Scientist: What is the target, and where does the binder sit?

Colleague: It is an unannotated protein from an Actinomycetales bacterium, possibly a single domain. The binder, a nanobody, covers an aromatic-rich site between helices and strands, bordered by a charged loop.

Scientist: The target sequence is: MAKAYEISVWKPHVGKRADFMKNWDEIAKIFKEIGVSDIKILEGVAGKDVGHIVIIQTFKNLTDNGKINDAIGENAKVKAWMKKHAKDDFATMISHDLYADA

The starting nanobody is: QVQLQESGGGLVQAGGSLRLSCAASGRTGSIFAMAWFRQTPGKEREFVAAIIWSDGSTLYADSVKGRLTISRGNAKNTVSLQMNVLKPDDTAVYYCAAKNPNNPGLYSYWGQGTQVTVSS

Colleague: Structures and binding effects alike are computed, not measured, and may be mistaken. Numbering runs sequentially along each chain, without an antibody scheme, and all mutations are in the binder.

Scientist: What about F32Y, S54T and N102R? In CDR1, F32 lies against target G73, V78, K79 and M82. CDR2's S54 grazes K79, while CDR3's N102 hydrogen-bonds to target E6 and touches H96.

Colleague: This mutant is predicted to bind more weakly. Y32 keeps only target M82, T54 still grazes K79, and R102 moves to N69. The lost packing and hydrogen bond may both matter.

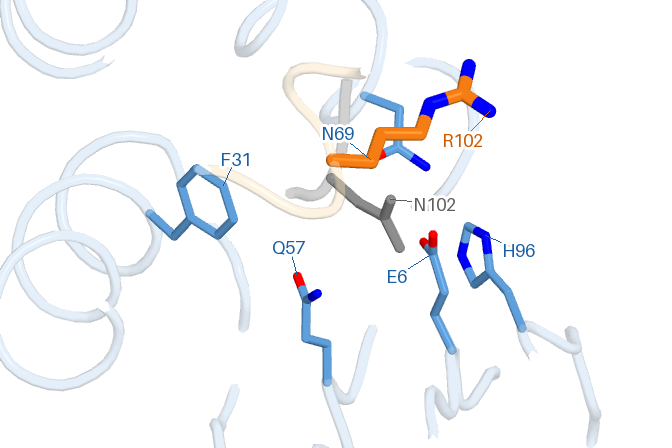
N102R near target E6, N69 and H96, with the old side chain gray, the new orange and target residues blue. In every panel, a dashed line is a polar contact in that particular model; a bond that most other predictions lack is treated as absent in the text.

Scientist: And F32Y with Y107D? CDR3's Y107 touches target A86 and hydrogen-bonds to its backbone.

Colleague: The pair is expected to hurt. Y32 retains just target K79 and M82, and D107 sits near target D89, where like charges may repel.

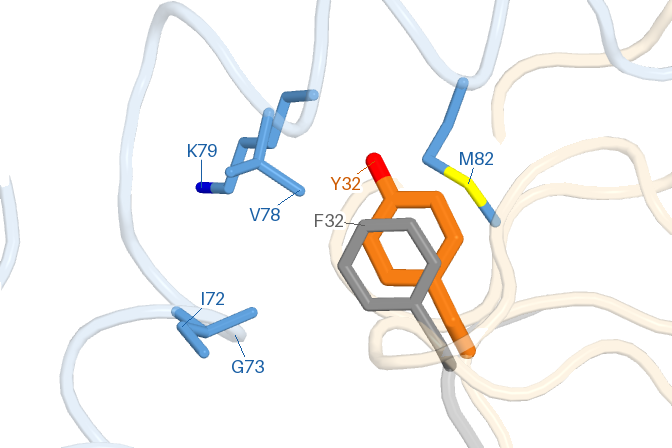
F32Y beside target G73, V78, K79 and M82.

Scientist: Suppose Y107D accompanies P104F? CDR3's P104 contacts target I27, F31, V78 and M82.

Colleague: That is predicted to be tolerated, without a gain, so the parent stays. The binder shifts, placing F104 against target W24, F31 and Q57, and D107 against W10 and M93. New contacts seem to balance lost ones.

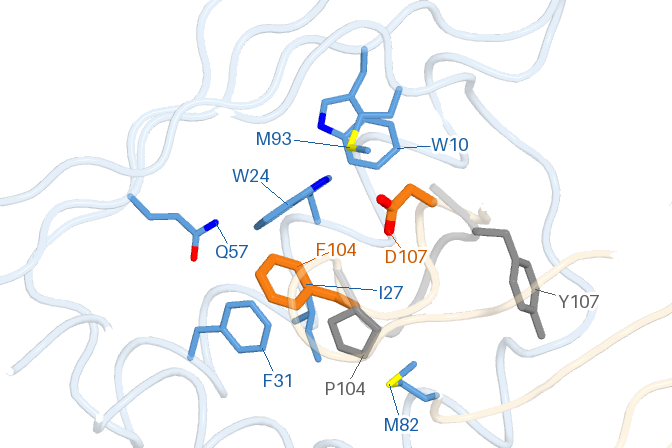
P104F and Y107D with target W10, W24, F31 and M93.

Scientist: How about F32Y with I52V? CDR2's I52 rests on target M82 and K83.

Colleague: They are predicted to impair binding severely. Y32 touches only M82, V52 only K83, and binder S57 loses its hydrogen bond to K83. The grip on that helix probably loosens.

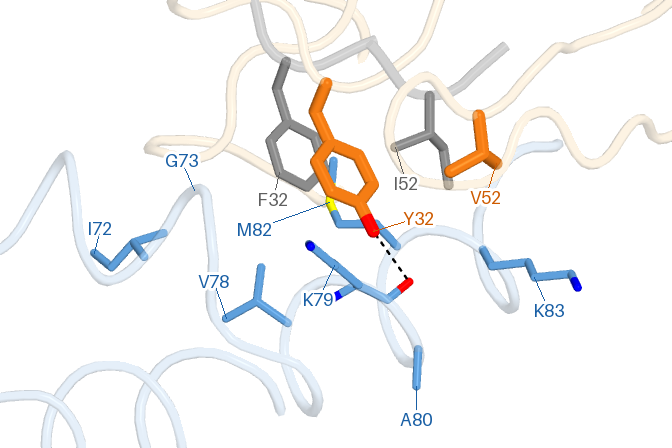
F32Y and I52V near target K79, M82 and K83.

Scientist: What of S57F, N103M and G105S? S57 hydrogen-bonds to target K83. In CDR3, N103 touches target W10 and hydrogen-bonds to W24, while G105 skims N23, W81, H85 and D88.

Colleague: This is expected to be a weaker binder. F57 touches target K83, M103 contacts S8, W10, W24 and H96, and S105 hydrogen-bonds to W24. Added packing may not repay losing the K83 hydrogen bond and binder E44's salt bridge with target K16.

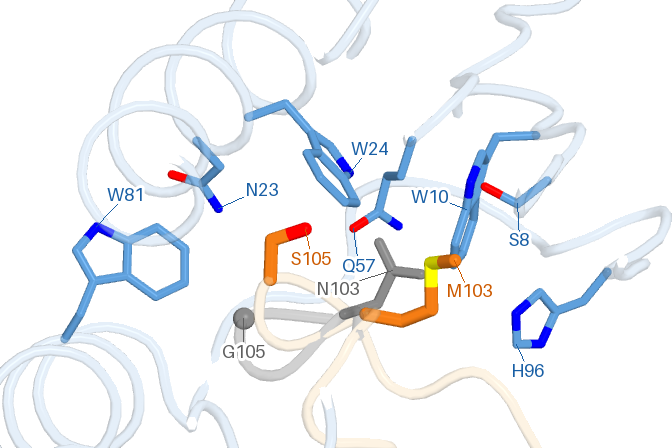
N103M and G105S among target W10, N23, W24 and W81.

Scientist: And D55A with Y109R? CDR2's D55 brushes target K83, and CDR3's Y109 rests on M93.

Colleague: The combination is predicted to be very damaging. The binder cannot be placed reliably, so no contacts explain why.

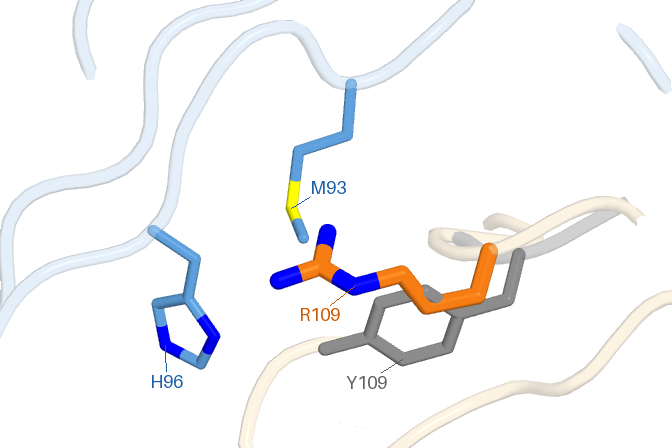
Y109R with target M93 and H96.

Scientist: What about L106V and Y107K? L106 lies against target W10, F20 and F90, and Y107 against A86.

Colleague: Predicted binding is essentially unchanged, and the starting design remains the parent. In a shifted pose, V106 meets target W81 and M82, and K107 meets M93. Binder K99 gains hydrogen bonds to the target's A86 and D88 backbone, perhaps offsetting the losses.

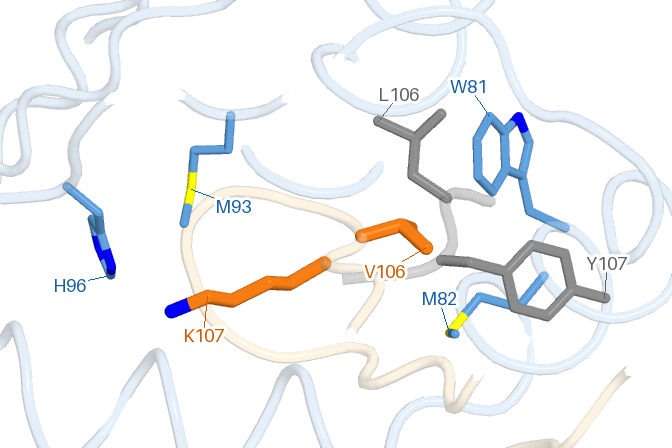
L106V and Y107K near target W81, M82 and M93, with the old binder laid onto the new pose.

Scientist: Suppose F32Y, at the target helix, joins G105S, where glycine makes only glancing contacts?

Colleague: That is expected to hurt. Y32 keeps the phenylalanine's partners and hydrogen-bonds to target K79's backbone, while S105 bonds to W24 and touches W81. These contacts don't explain the decline.

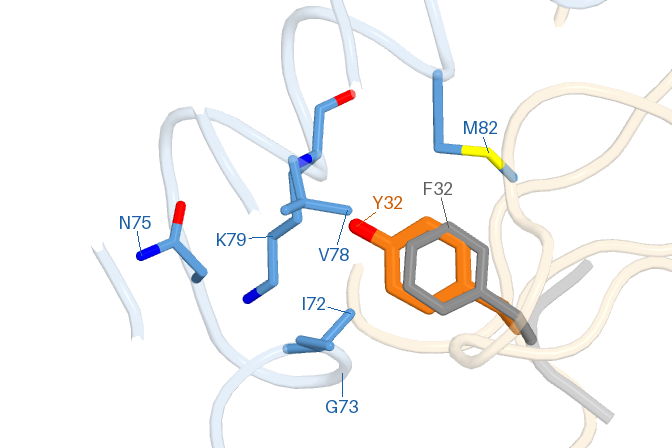
F32Y alongside target G73, V78, K79 and M82.

Scientist: And P101I with Y107D? CDR3's P101 only skims target F31, N69 and I72, while Y107 holds A86.

Colleague: This pair is predicted to improve binding, and the mutant becomes the parent. The pose shifts: I101 meets target G73, V78 and M82, D107 meets W10 and M93, and binder K99 hydrogen-bonds to target D88's backbone. Isoleucine plausibly adds hydrophobic packing, though neither mutation is tested alone.

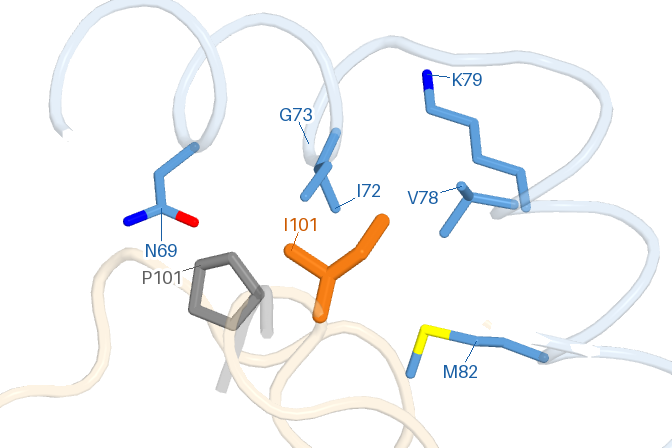
P101I facing target G73, V78 and M82.

Scientist: From that parent, what do F32T, L59V and N100Y do? F32 now contacts target K79, M82 and K83. L59 grazes target K83 and A86, and N100 grazes M82.

Colleague: The mutant is predicted to bind far more weakly. V59 reaches target A86 and Y100 reaches H96, but T32 scarcely meets M82. Threonine may be too small to replace the ring.

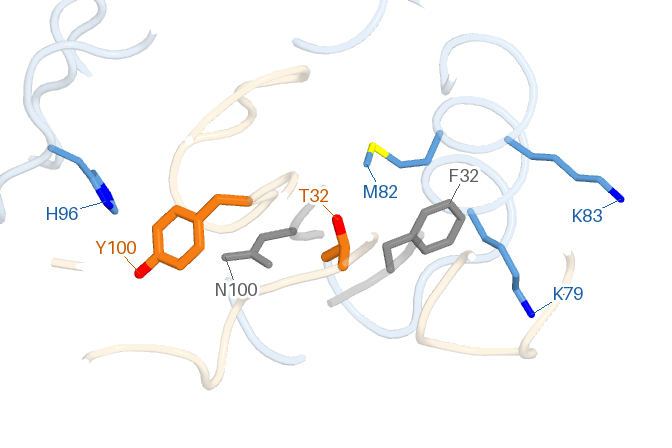
F32T and N100Y with target K79, M82, K83 and H96.

Scientist: How about F32Y, N103F and D107T? F32 holds that same helix, N103 touches target H96, and D107 touches W10 and M93.

Colleague: Together they are expected to hurt badly. F103 spreads across target S8, W10, W24, M93 and H96, but Y32 keeps only M82 and T107 makes just faint contact. Binder L106 also loses target N23 and W81, so the losses probably dominate.

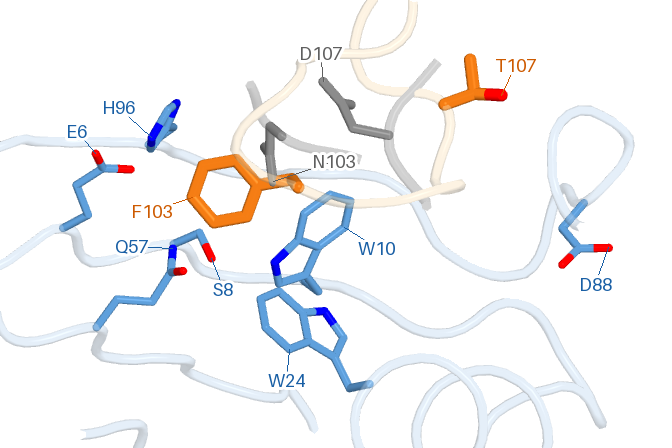
N103F and D107T near target W10, W24, D88 and H96.

Scientist: What about S54D and P104F? S54 has no lasting partner, and P104 rests on target I27 and F31.

Colleague: They are predicted to be advantageous, and both carry forward. D54 still lacks a stable partner and F104 merely brushes F31, so the contacts leave the gain unexplained.

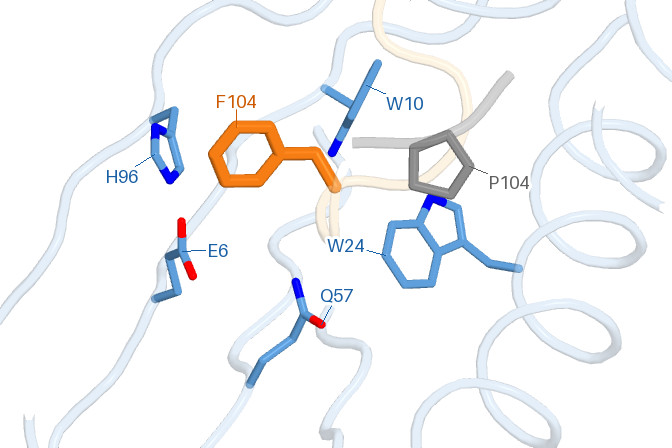
P104F near target W10, W24 and H96, with the old binder superimposed on the new pose.

Scientist: And S57Y with K99V? S57 hydrogen-bonds to target K83, while CDR3's K99 touches A86 and bonds to D88's backbone.

Colleague: This mutant is expected to be a weaker binder than the parent. The pose moves, with Y57 against target K83 and V99 against M82. Losing both hydrogen bonds is a plausible cause.

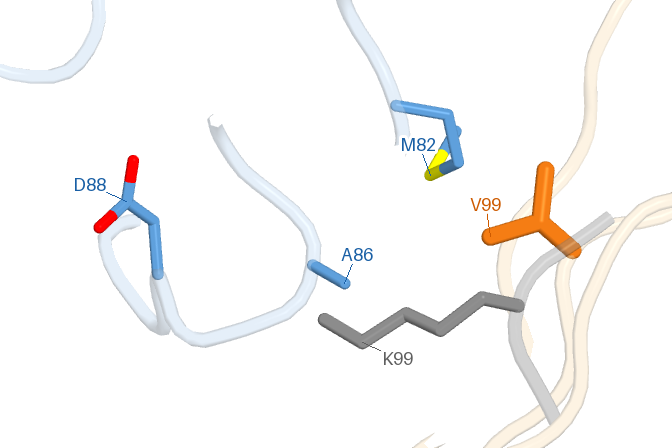
K99V with target M82, A86 and D88.

Scientist: What of I52D, N102F and S108A? I52 touches target K83, while N102 and S108 have no consistent partners.

Colleague: The mutant is predicted to bind more tightly and becomes the parent. F102 lies against target M93 and H96, its backbone hydrogen-bonding to H96. D52 stays on K83, and A108 remains free. Aromatic packing and an acid near the lysine could both contribute.

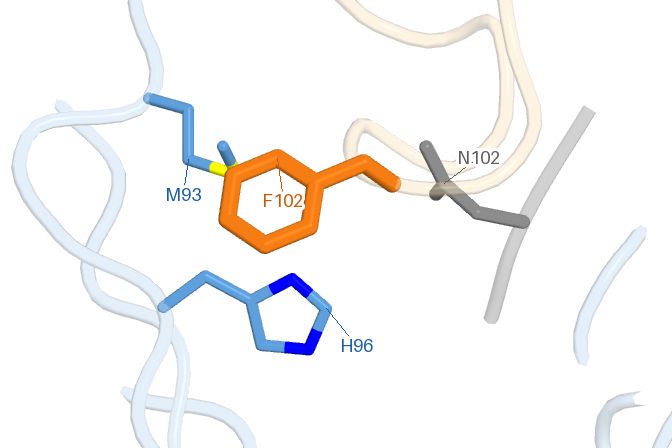
N102F beside target M93 and H96, with the old binder overlaid on the new pose.

Scientist: How about D54S and S57K? D54 now grazes target K79, and S57 still bonds to K83.

Colleague: These are predicted to be highly damaging. S54 only brushes K83, and K57 finds no stable partner. Besides costing a hydrogen bond, the pair makes CDR2 more positive, probably a poor match for the target's lysines.

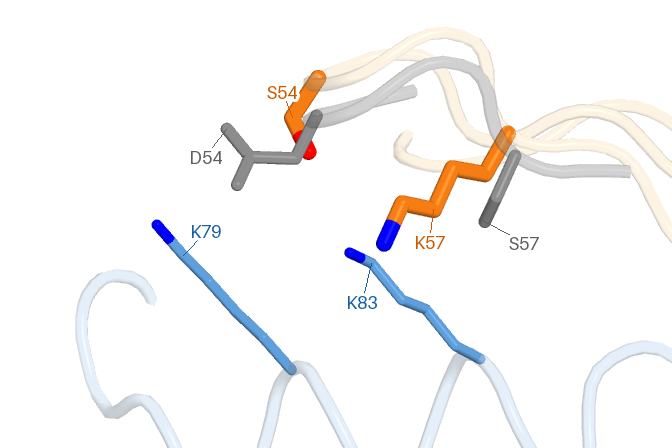
D54S and S57K near target K79 and K83.

Scientist: And F104Y with D107F? F104 now sits against target W10, W24, F31 and H96. D107, though near target D89, touches T92 and hydrogen-bonds to M93's backbone.

Colleague: They are predicted to impair binding greatly. Y104 trades target H96 for I55 and a hydrogen bond to Q57, while F107 moves to A86. Losing the backbone bond or burying a hydroxyl could be responsible.

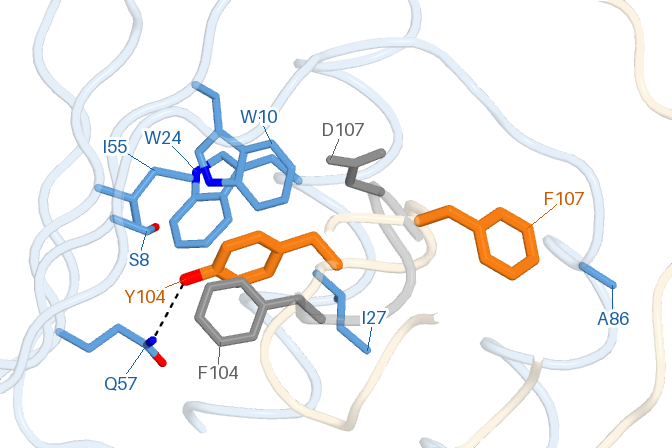
F104Y and D107F with target W10, W24, Q57 and A86.

Scientist: Which design is best overall?

Colleague: The one carrying I52D, S54D, P101I, N102F, P104F, Y107D and S108A. It is predicted to bind far more tightly than the start, with a confidently modelled interface.

Its sequence is: QVQLQESGGGLVQAGGSLRLSCAASGRTGSIFAMAWFRQTPGKEREFVAAIDWDDGSTLYADSVKGRLTISRGNAKNTVSLQMNVLKPDDTAVYYCAAKNIFNFGLDAYWGQGTQVTVSS

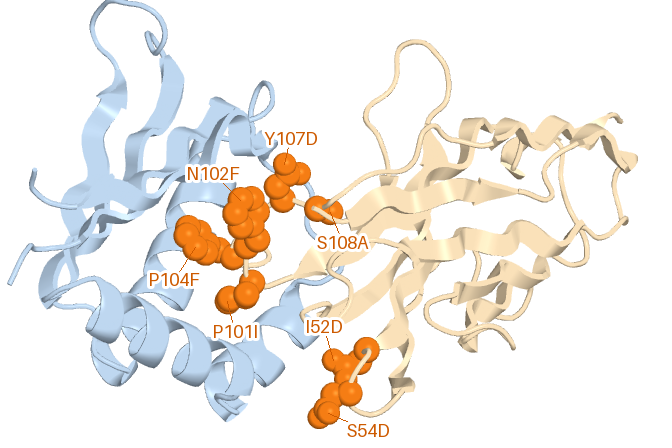
The final complex, with the target pale blue, the binder pale orange and changed side chains as orange spheres.

Scientist: So what does this target want from a binder?

Colleague: The predictions favor a hydrophobic CDR3: I101 against target F31 and I72, F102 against M93 and H96, and F104 and L106 around target W10 and W24. Polar anchors flank it, with binder K99 bonding to the target backbone at H85 and D88, and binder D107 at M93.

They also favor phenylalanine at binder position 32, and an acidic CDR2 whose D55 and S57 engage target K83. Framework E44 and R45 form salt bridges with target K16 and D89, respectively.

They argue against replacing binder F32 or S57, making CDR2 more positive, or giving up the backbone anchors. Because the mutations come in groups, each single-position preference remains an inference.